Client: My target is a Bro-N domain-containing protein from Bacteroidales: MNMEKKTIVTINGNGTVSVPDKVMMQDFEIAGLFGVMIPAIRSDIRAILKTGIIAGNFTNGATLVGNNILPDYHGLDMVVALAFRIQSPQAELFRRWILTKMAERGQHITPQIFVAMSSKRSPETLN

My starting design is an 82-residue minibinder: SEDLIRILSKYGNSKEYIRILIVAILWVIEQEKKEKDEEKKKALKELREYLIKLLEEKSPEVGDKIEEAKKIIEKKLEKLNQ

Predicted structure:
Amino acid sequence: MNMEKKTIVTINGNGTVSVPDKVMMQDFEIAGLFGVMIPAIRSDIRAILKTGIIAGNFTNGATLVGNNILPDYHGLDMVVALAFRIQSPQAELFRRWILTKMAERGQHITPQIFVAMSSKRSPETLN
Amino acid sequence: SEDLIRILSKYGNSKEYIRILIVAILWVIEQEKKEKDEEKKKALKELREYLIKLLEEKSPEVGDKIEEAKKIIEKKLEKLNQ
Repeated sequence: MNMEKKTIVTINGNGTVSVPDKVMMQDFEIAGLFGVMIPAIRSDIRAILKTGIIAGNFTNGATLVGNNILPDYHGLDMVVALAFRIQSPQAELFRRWILTKMAERGQHITPQIFVAMSSKRSPETLN
Repeated sequence: SEDLIRILSKYGNSKEYIRILIVAILWVIEQEKKEKDEEKKKALKELREYLIKLLEEKSPEVGDKIEEAKKIIEKKLEKLNQ
């Protein structure tokens, strides 16, 4: 058992996000991060790769999943893209963290932005 | 307390940061479209405009796939304004 994993994103017990210098995450690690099932992660990874916005990195291996070859390891861009597709409390926390950090850099007025990022009861969340 | 932009500038290439910006912008556009509360909708618009400004500051580093993503952003903005 590894003593330490230095390439994974974590959400700490106090709700803060830790992002390592180099992100290299497998599907089961991302599933654990966002609190969802591995097949859901793989389905979303395939959908994201088809957009062409996120390039897959196959240098560290690939696996055949159904009729698709998926990279074994994913960088921060894929992890963030998954957070913006996944509907879970962990993904919502991660999305809010990302957007907050981007907004803080520009010194924009953040209270209205924080309110707008609230995902209160939405009729469309029944999938 | 290190911010996301510093982290991405150190460990990812400029393309990784731009991809994250594009994904965030597309998500904000979808939230803005669905949002019925005018105060929240206005805040989402302000966030979208700011993120697009950040993307424009980095546009010289954009490849062909990212230019295609910018076209998708423009198309979704047209629909939002209908």

What does the site look like?

Consultant: Every structure and binding effect discussed here is computed, and none is measured. Binder helix 2 lies across a largely hydrophobic surface, with Ile20, Val23, Ala24 and Trp27 covering target Val80, Ala81, Phe84 and Leu99. Binder Glu16 and Arg19 meet target Asp77. From helix 1, Leu4 rests against target Trp97 and Ile98. From helix 3, Leu47 reaches target Leu99, while Ala69 in helix 4 touches target Ile53.

Client: With Tyr11Ile + Tyr50Glu, does the binder become less sticky toward the target?

Consultant: Yes, it is predicted to be much less sticky. Binder Tyr11, in a loop, leans on target Asp21, whereas isoleucine finds no lasting partner. Binder Tyr50 in helix 3 lies against target Ala103 and Gly106 and hydrogen-bonds to the latter's backbone; glutamate only grazes target His108. Either loss could matter.

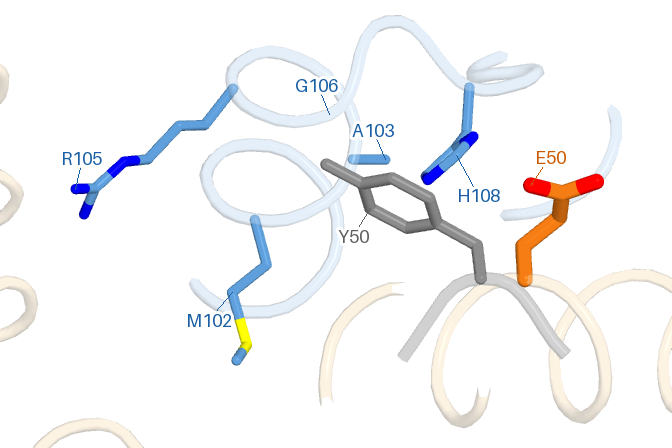
Tyr50Glu, with the old side chain gray, the new one orange, and target residues including Ala103, Gly106 and His108 blue. Here and below, any dashes link polar atoms that lie close in one sampled model; some don't hold up in repeat predictions, and the text doesn't count them.

Client: How would you classify Glu16Val + Val28Trp + Leu44Val: affinity-enhancing, affinity-reducing or neutral?

Consultant: Strongly affinity-reducing, by prediction, with no reliable placement on the target. In the starting design, Glu16 hydrogen-bonds to the backbone of target Leu76 and Asp77, which a valine side chain cannot do. Binder Val28 skims target Leu99, where tryptophan might crowd, and binder Leu44 has no regular partner. Their effects cannot be separated.

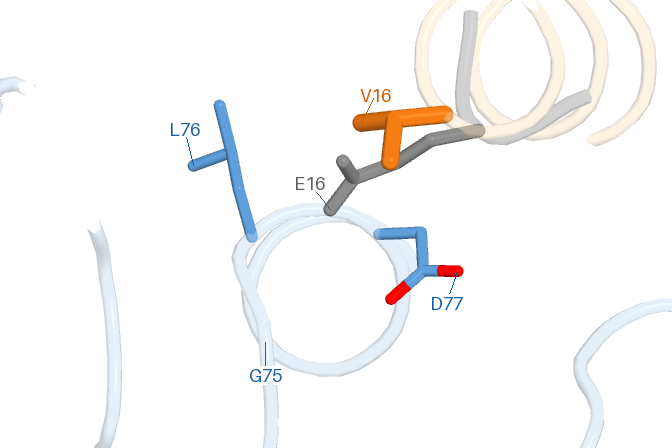
Glu16Val beside target Gly75, Leu76 and Asp77.

Client: Is Leu4Val + Ala24Glu + Leu44Phe harmful or helpful to the complex?

Consultant: Very harmful in the model, which leaves the new contacts uncertain. Binder Leu4 originally nestles among target Trp97, Ile98, Lys101 and Met102, and binder Ala24 faces target Phe84. Burying a charge beside that ring is plausibly costly, although the changes at 4 and 44 may contribute.

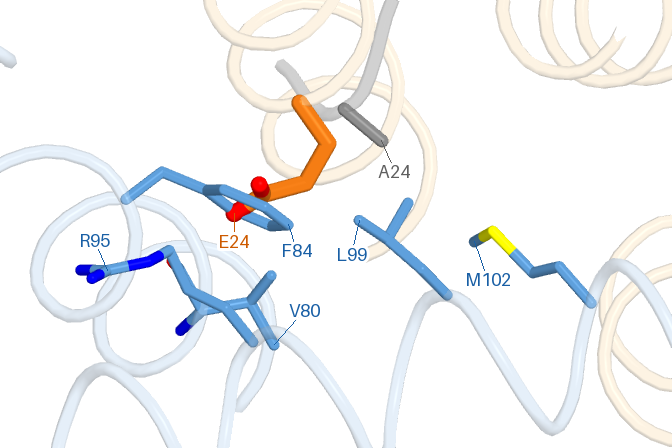
Ala24Glu laid onto the earlier pose, near target Val80, Phe84 and Leu99.

Client: Does Glu16Asp + Leu47Val make the binder less sticky?

Consultant: Yes, it is expected to be less sticky. The shorter Asp16 loses the backbone hydrogen bonds yet stays near the like charge of target Asp77. Binder Val47 leaves target Leu99 for Ile109 and Gln112, keeping Ile113. The binder shifts, gaining contacts along helix 3 but separating its Trp27 from target Leu99, apparently a poor exchange.

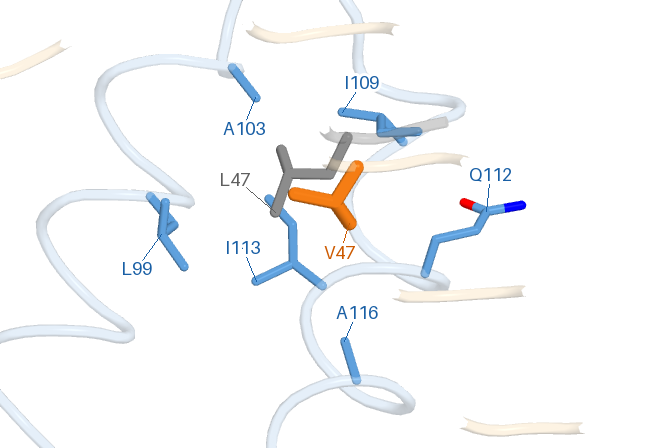
Leu47Val among target Leu99, Ile109, Gln112 and Ile113.

Client: Which affinity class does Glu16Tyr + Leu47Arg fall into?

Consultant: It is computed to be strongly affinity-reducing, and no dependable complex emerges. Tyrosine puts a bulky ring where glutamate bonds to the target backbone, and arginine brings charge to a spot beside target Leu99 and Ile113. Either could be disruptive.

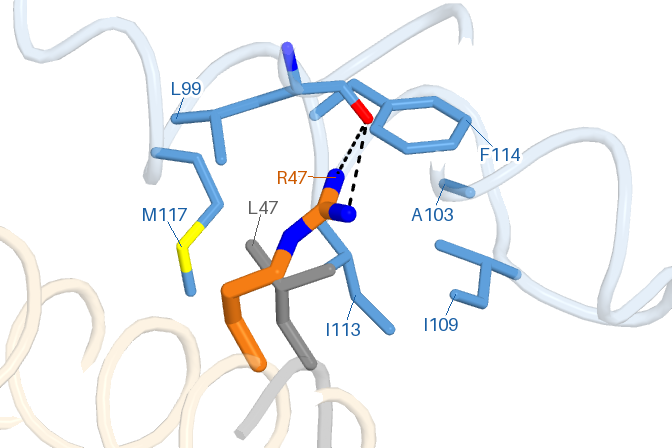
Leu47Arg with target Leu99, Ile113 and Phe114.

Client: Does Ile5Glu + Tyr11Arg + Trp27Leu harm or help the complex?

Consultant: The predicted harm is large, and the binder's position becomes uncertain. Its Trp27 spans target Phe84, Arg95 and Leu99, a surface leucine probably cannot cover. However, binder Ile5 near target Arg105 and binder Tyr11 on target Asp21 also change, so the tryptophan is only one suspect.

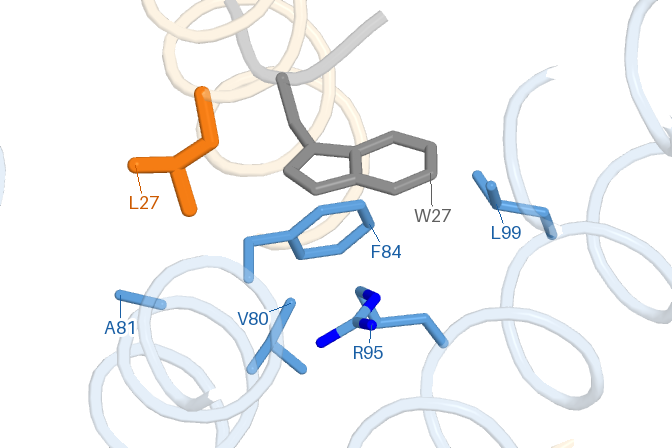
Trp27Leu facing target Phe84, Arg95 and Leu99.

Client: With Arg19Asn + Ile72Arg, is the binder less sticky?

Consultant: No, it is predicted to be stickier. Binder Asn19 gives up arginine's salt bridge to target Asp77 and its contacts with target Ile53, but hydrogen-bonds to Asp77 and still touches Ile54. In helix 4, where Ile72 has no stable partner, Arg72 lies along target Ile53 and bonds to the backbone of Thr51. Binder Lys65 also gains a bond to the Ile53 backbone, so helix 4 seems to take over this edge. This becomes the working design.

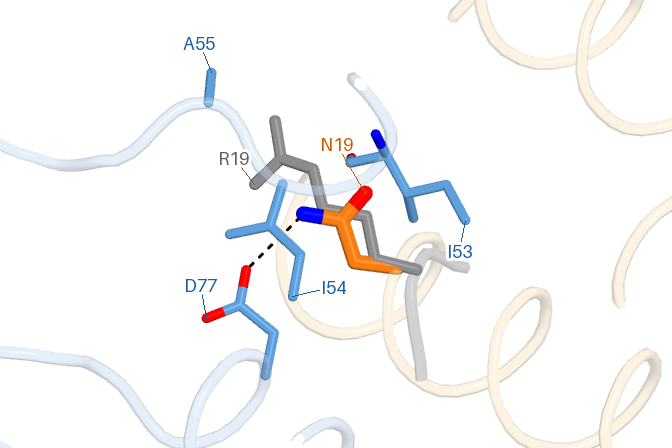
Arg19Asn beside target Ile53, Ile54 and Asp77.

Client: Is adding Ser9Glu + Leu54Gln affinity-enhancing, affinity-reducing or neutral?

Consultant: Neutral, as modelled. Binder Ser9 in helix 1 only brushes target Arg105, and Glu9 makes no persistent contact. Neither residue at 54 in helix 3 engages the target. The working design stays.

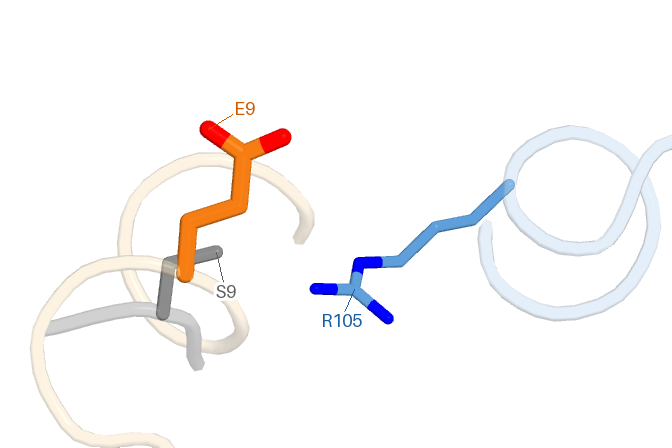
Ser9Glu near target Arg105.

Client: Is Ser9Glu + Tyr17Phe + Tyr50Asn harmful or helpful?

Consultant: Neither; the prediction is roughly neutral, so it is not kept. Here binder Glu9 forms a salt bridge with target Arg105, and Phe17 comes just within reach of target Met102. Binder Asn50 loses tyrosine's hydrogen bond to target Gly106, while helix 3 picks up target Gln112 and Arg105. Gains and losses may cancel.

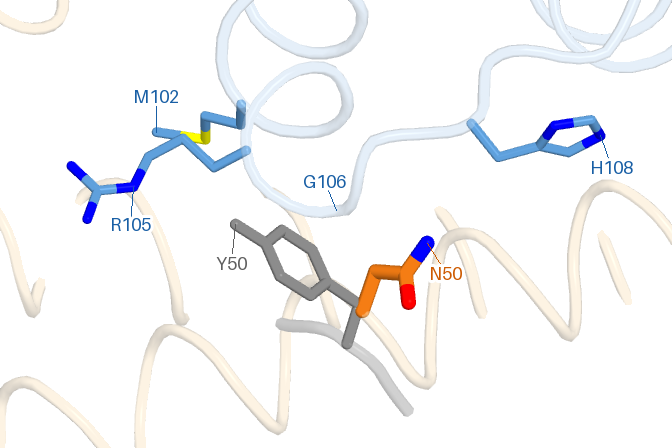
Tyr50Asn near target Arg105, Gly106 and His108.

Client: Does the binder lose stickiness with Glu16Asp + Val28Ile?

Consultant: No, it is computed to be about equally sticky, and the working design stands. Binder Asp16 loses the bond to target Leu76 but still touches Asp77. Binder Ile28 meets target Leu99 more lightly than valine does, while Leu47 gains target Ala103. That backbone bond appears dispensable here.

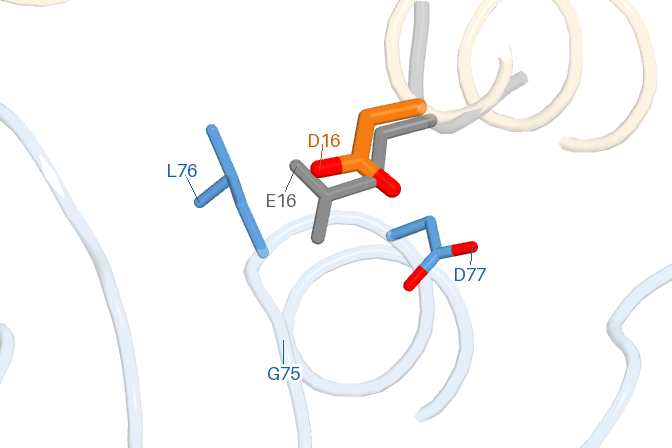
Glu16Asp beside target Gly75, Leu76 and Asp77.

Client: How do you classify Val23Leu + Arg72Val?

Consultant: Affinity-reducing, in the prediction. Binder Leu23 keeps target Ala81 and Phe84 and adds Ile53, but Val72 loses arginine's hold on target Thr51 and Ile53. The contacts suggest that reach and hydrogen bonding at 72 matter, though a cost from leucine cannot be excluded.

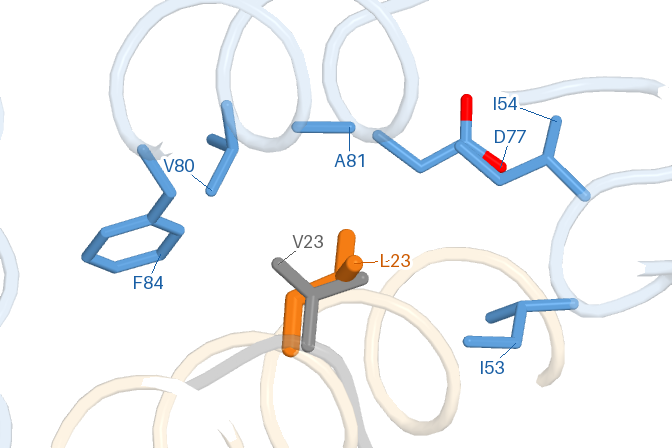
Val23Leu among target Ile53, Ala81 and Phe84.

Client: Would Ser1Asp + Leu4Ile + Ile5Gln harm or help?

Consultant: Neither; it is modelled as roughly neutral and is set aside. Binder Asp1 loses a faint contact with target Lys101. Ile4 covers the same target residues as leucine, namely Trp97, Ile98 and Lys101. Binder Gln5 stays against target Arg105 and adds a hydrogen bond, with no evident net benefit.

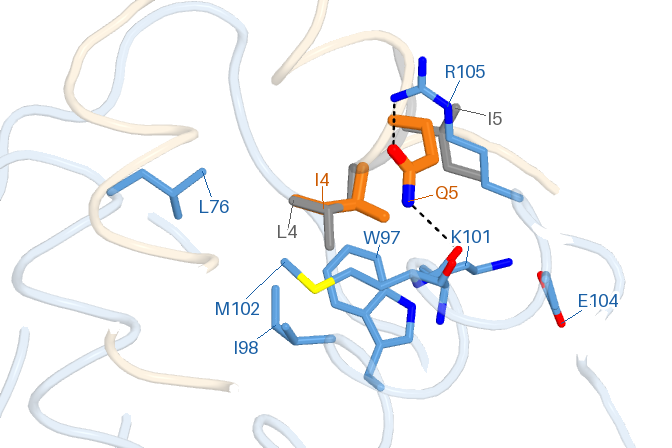
Leu4Ile + Ile5Gln against target Trp97, Ile98, Lys101 and Arg105.

Client: With Leu4Gln + Glu16Asn + Leu47Val, does stickiness fall?

Consultant: No, predicted stickiness is about the same, so nothing carries forward. Binder Gln4 only skims target Trp97 and Lys101, while Asn16 bonds to the backbone of target Asp77 without charge repulsion. As the binder shifts, its Val47 and Trp27 leave target Leu99, and Val47 and Ala43 settle along target Gln112 to Ala116. These changes may offset one another.

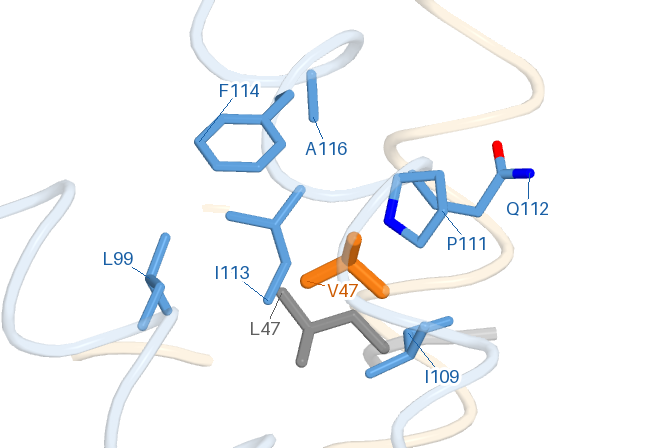
Leu47Val with target Leu99, Gln112 and Ile113.

Client: Is Ile5Tyr + Asn19Phe + Tyr50Asp enhancing, reducing or neutral for affinity?

Consultant: Strongly reducing, by computation, with no trustworthy bound arrangement. Phenylalanine cannot reproduce the hydrogen bond from binder Asn19 to target Asp77 and may crowd target Ile54. The contacts of binder Ile5 with target Arg105 and binder Tyr50 with target Gly106 are also at risk, so the cause stays open.

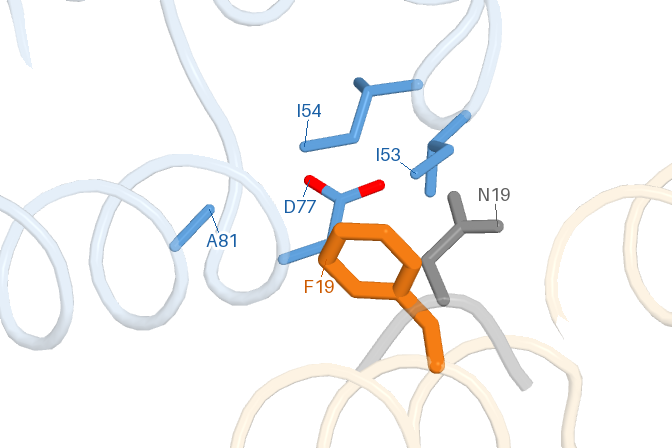
Asn19Phe near target Ile53, Ile54 and Asp77.

Client: Is Leu4Val + Leu8Ala harmful or helpful to the complex?

Consultant: Neither; the expected effect is roughly neutral, and it is not adopted. Binder Val4 keeps target Lys101 but loses Trp97 and Ile98. Ala8, like leucine before it, is only a marginal neighbour of target Arg105. This part of helix 1 seems to tolerate smaller side chains.

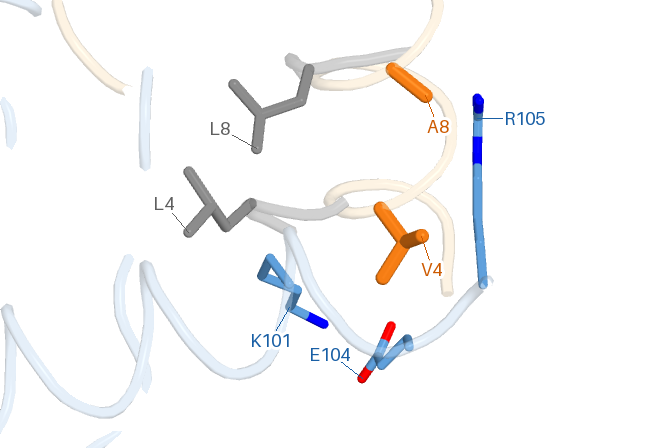
Leu4Val + Leu8Ala near target Lys101, Glu104 and Arg105, with the old binder laid onto the new pose.

Client: Does Asp3Thr + Leu44Gln leave the binder less sticky?

Consultant: No, it is about equally sticky in the model. Binder Thr3 loses fleeting contacts with target Val17 to Val19. Gln44, unlike leucine, reaches target Ala116 and bonds to its backbone, perhaps merely replacing a bond to water. The working design is unchanged.

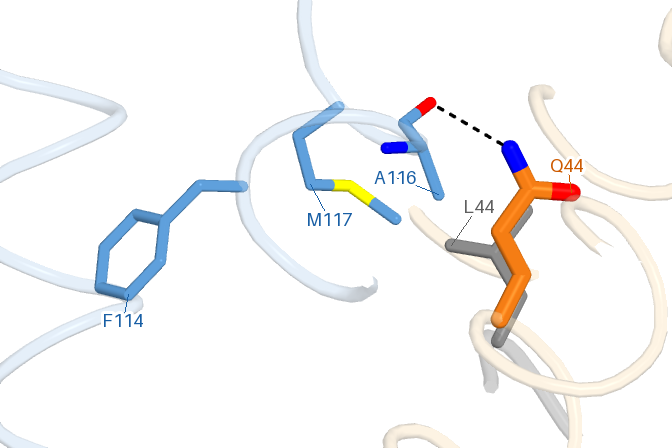
Leu44Gln beside target Phe114, Ala116 and Met117.

Client: What is the affinity class of Ile22Leu + Val23Gly + Leu47Val?

Consultant: Strongly affinity-reducing, as predicted, with no convincing fit to the target. In the working design, Ile22 meets target Ile53, Val23 meets target Ala81 and Phe84, and Leu47 meets target Leu99. Glycine removes a central side chain and could loosen helix 2, though its effect is not isolated.

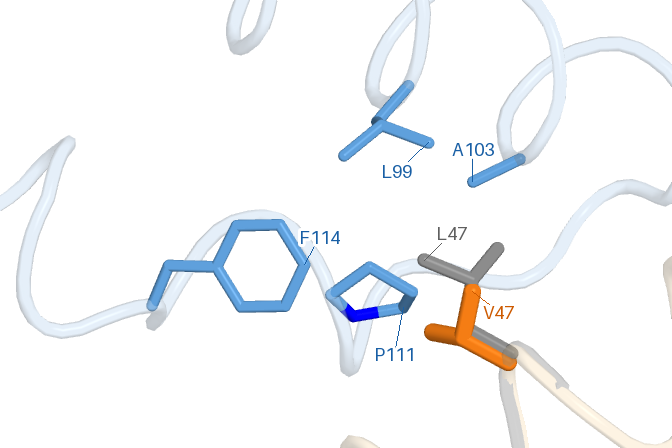
Leu47Val laid onto the earlier pose, near target Leu99, Ala103 and Phe114.

Client: Does Val23Ile + Ala24Leu harm or help the complex?

Consultant: It is predicted to help, and both substitutions join the working design. Binder Ile23 keeps target Ala81 but loses Phe84, while binder Leu24 keeps target Phe84 but loses Met102. Binder Trp27 also leaves target Arg95, and Tyr50 loses its bond to target Gly106. The contacts do not explain the gain; larger hydrophobic side chains may simply fill the space better.

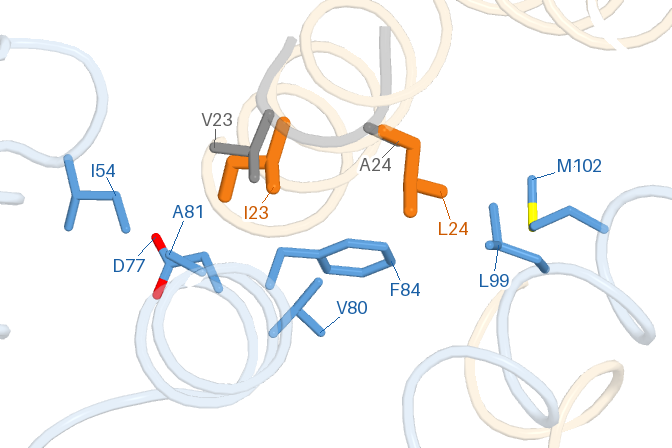
Val23Ile + Ala24Leu facing target Ala81, Phe84 and Met102.

Client: With Ser9Glu + Tyr11Pro + Leu54Gln, does the binder become less sticky?

Consultant: No, it is expected to be stickier, and all three are kept. None of the new residues holds the target steadily, and the light contacts of binder Tyr11 and Leu54 disappear. Instead, binder Gly12 and Asn13 gain hydrogen bonds to target Lys22 and Asp21. Binder Ile23 gains target Leu126, while Lys40 leaves target Ala116. Proline may shape the loop favorably, since the other two substitutions are neutral together, albeit in an earlier working design.

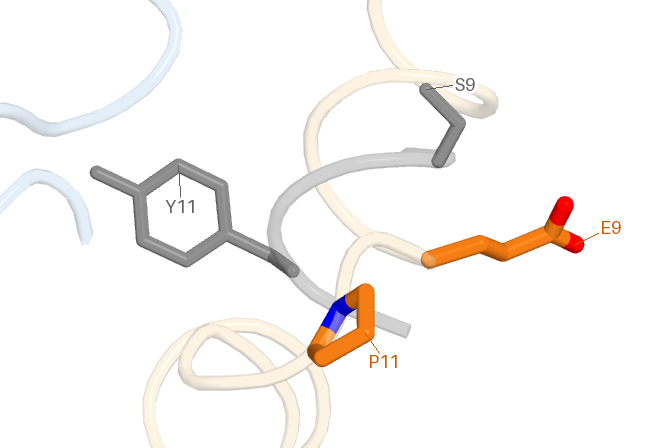
Tyr11Pro + Ser9Glu, with the old binder laid onto the new pose and no target residue close enough to draw.

Client: Which design is best overall?

Consultant: The one carrying Ser9Glu + Tyr11Pro + Arg19Asn + Val23Ile + Ala24Leu + Leu54Gln + Ile72Arg: SEDLIRILEKPGNSKEYINILIILILWVIEQEKKEKDEEKKKALKELREYLIKQLEEKSPEVGDKIEEAKKRIEKKLEKLNQ

It is predicted to bind far better than the start, and its modelled interface is confident.

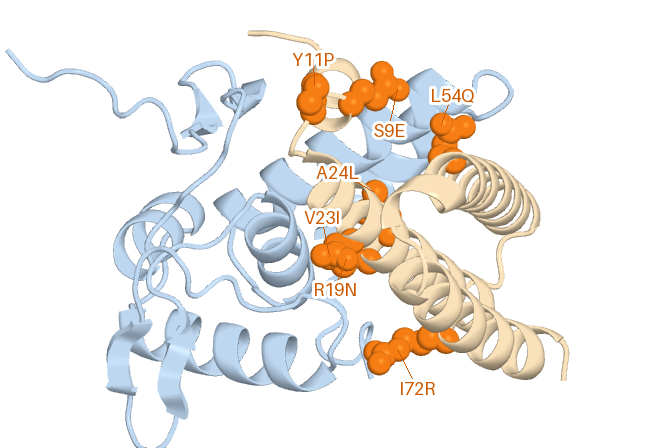
The whole final complex, with the target pale blue, the binder pale orange and side chains that differ from the start as orange spheres.

Client: What does this target want from a binder?

Consultant: The predictions favor a hydrophobic face on helix 2. Binder Ile20, Ile23 and Leu24 cover target Val80, Ala81, Phe84 and Met102, and the broad ring of Trp27 spans target Phe84, Leu99 and Met117. Binder Leu44, Leu47 and Leu51 extend that face over target Phe114 and Met102.

At the edges, they favor hydrogen bonding: a polar residue at binder 16 and a compact Asn19 beside target Asp77, long Lys65 and Arg72 reaching the backbone of target Ile53 and Thr51, and a loop with Pro11 whose neighbours meet target Asp21 and Lys22. Binder position 4 is more forgiving, and designs with extra polar contacts from 5, 9 or 44 show no net gain.

They argue against charge at binder 24 or 47, glycine at 23, a smaller residue at 27, and hydrophobic or aromatic residues at 16 or 19. Each of those warnings comes from combined substitutions, so each remains an inference.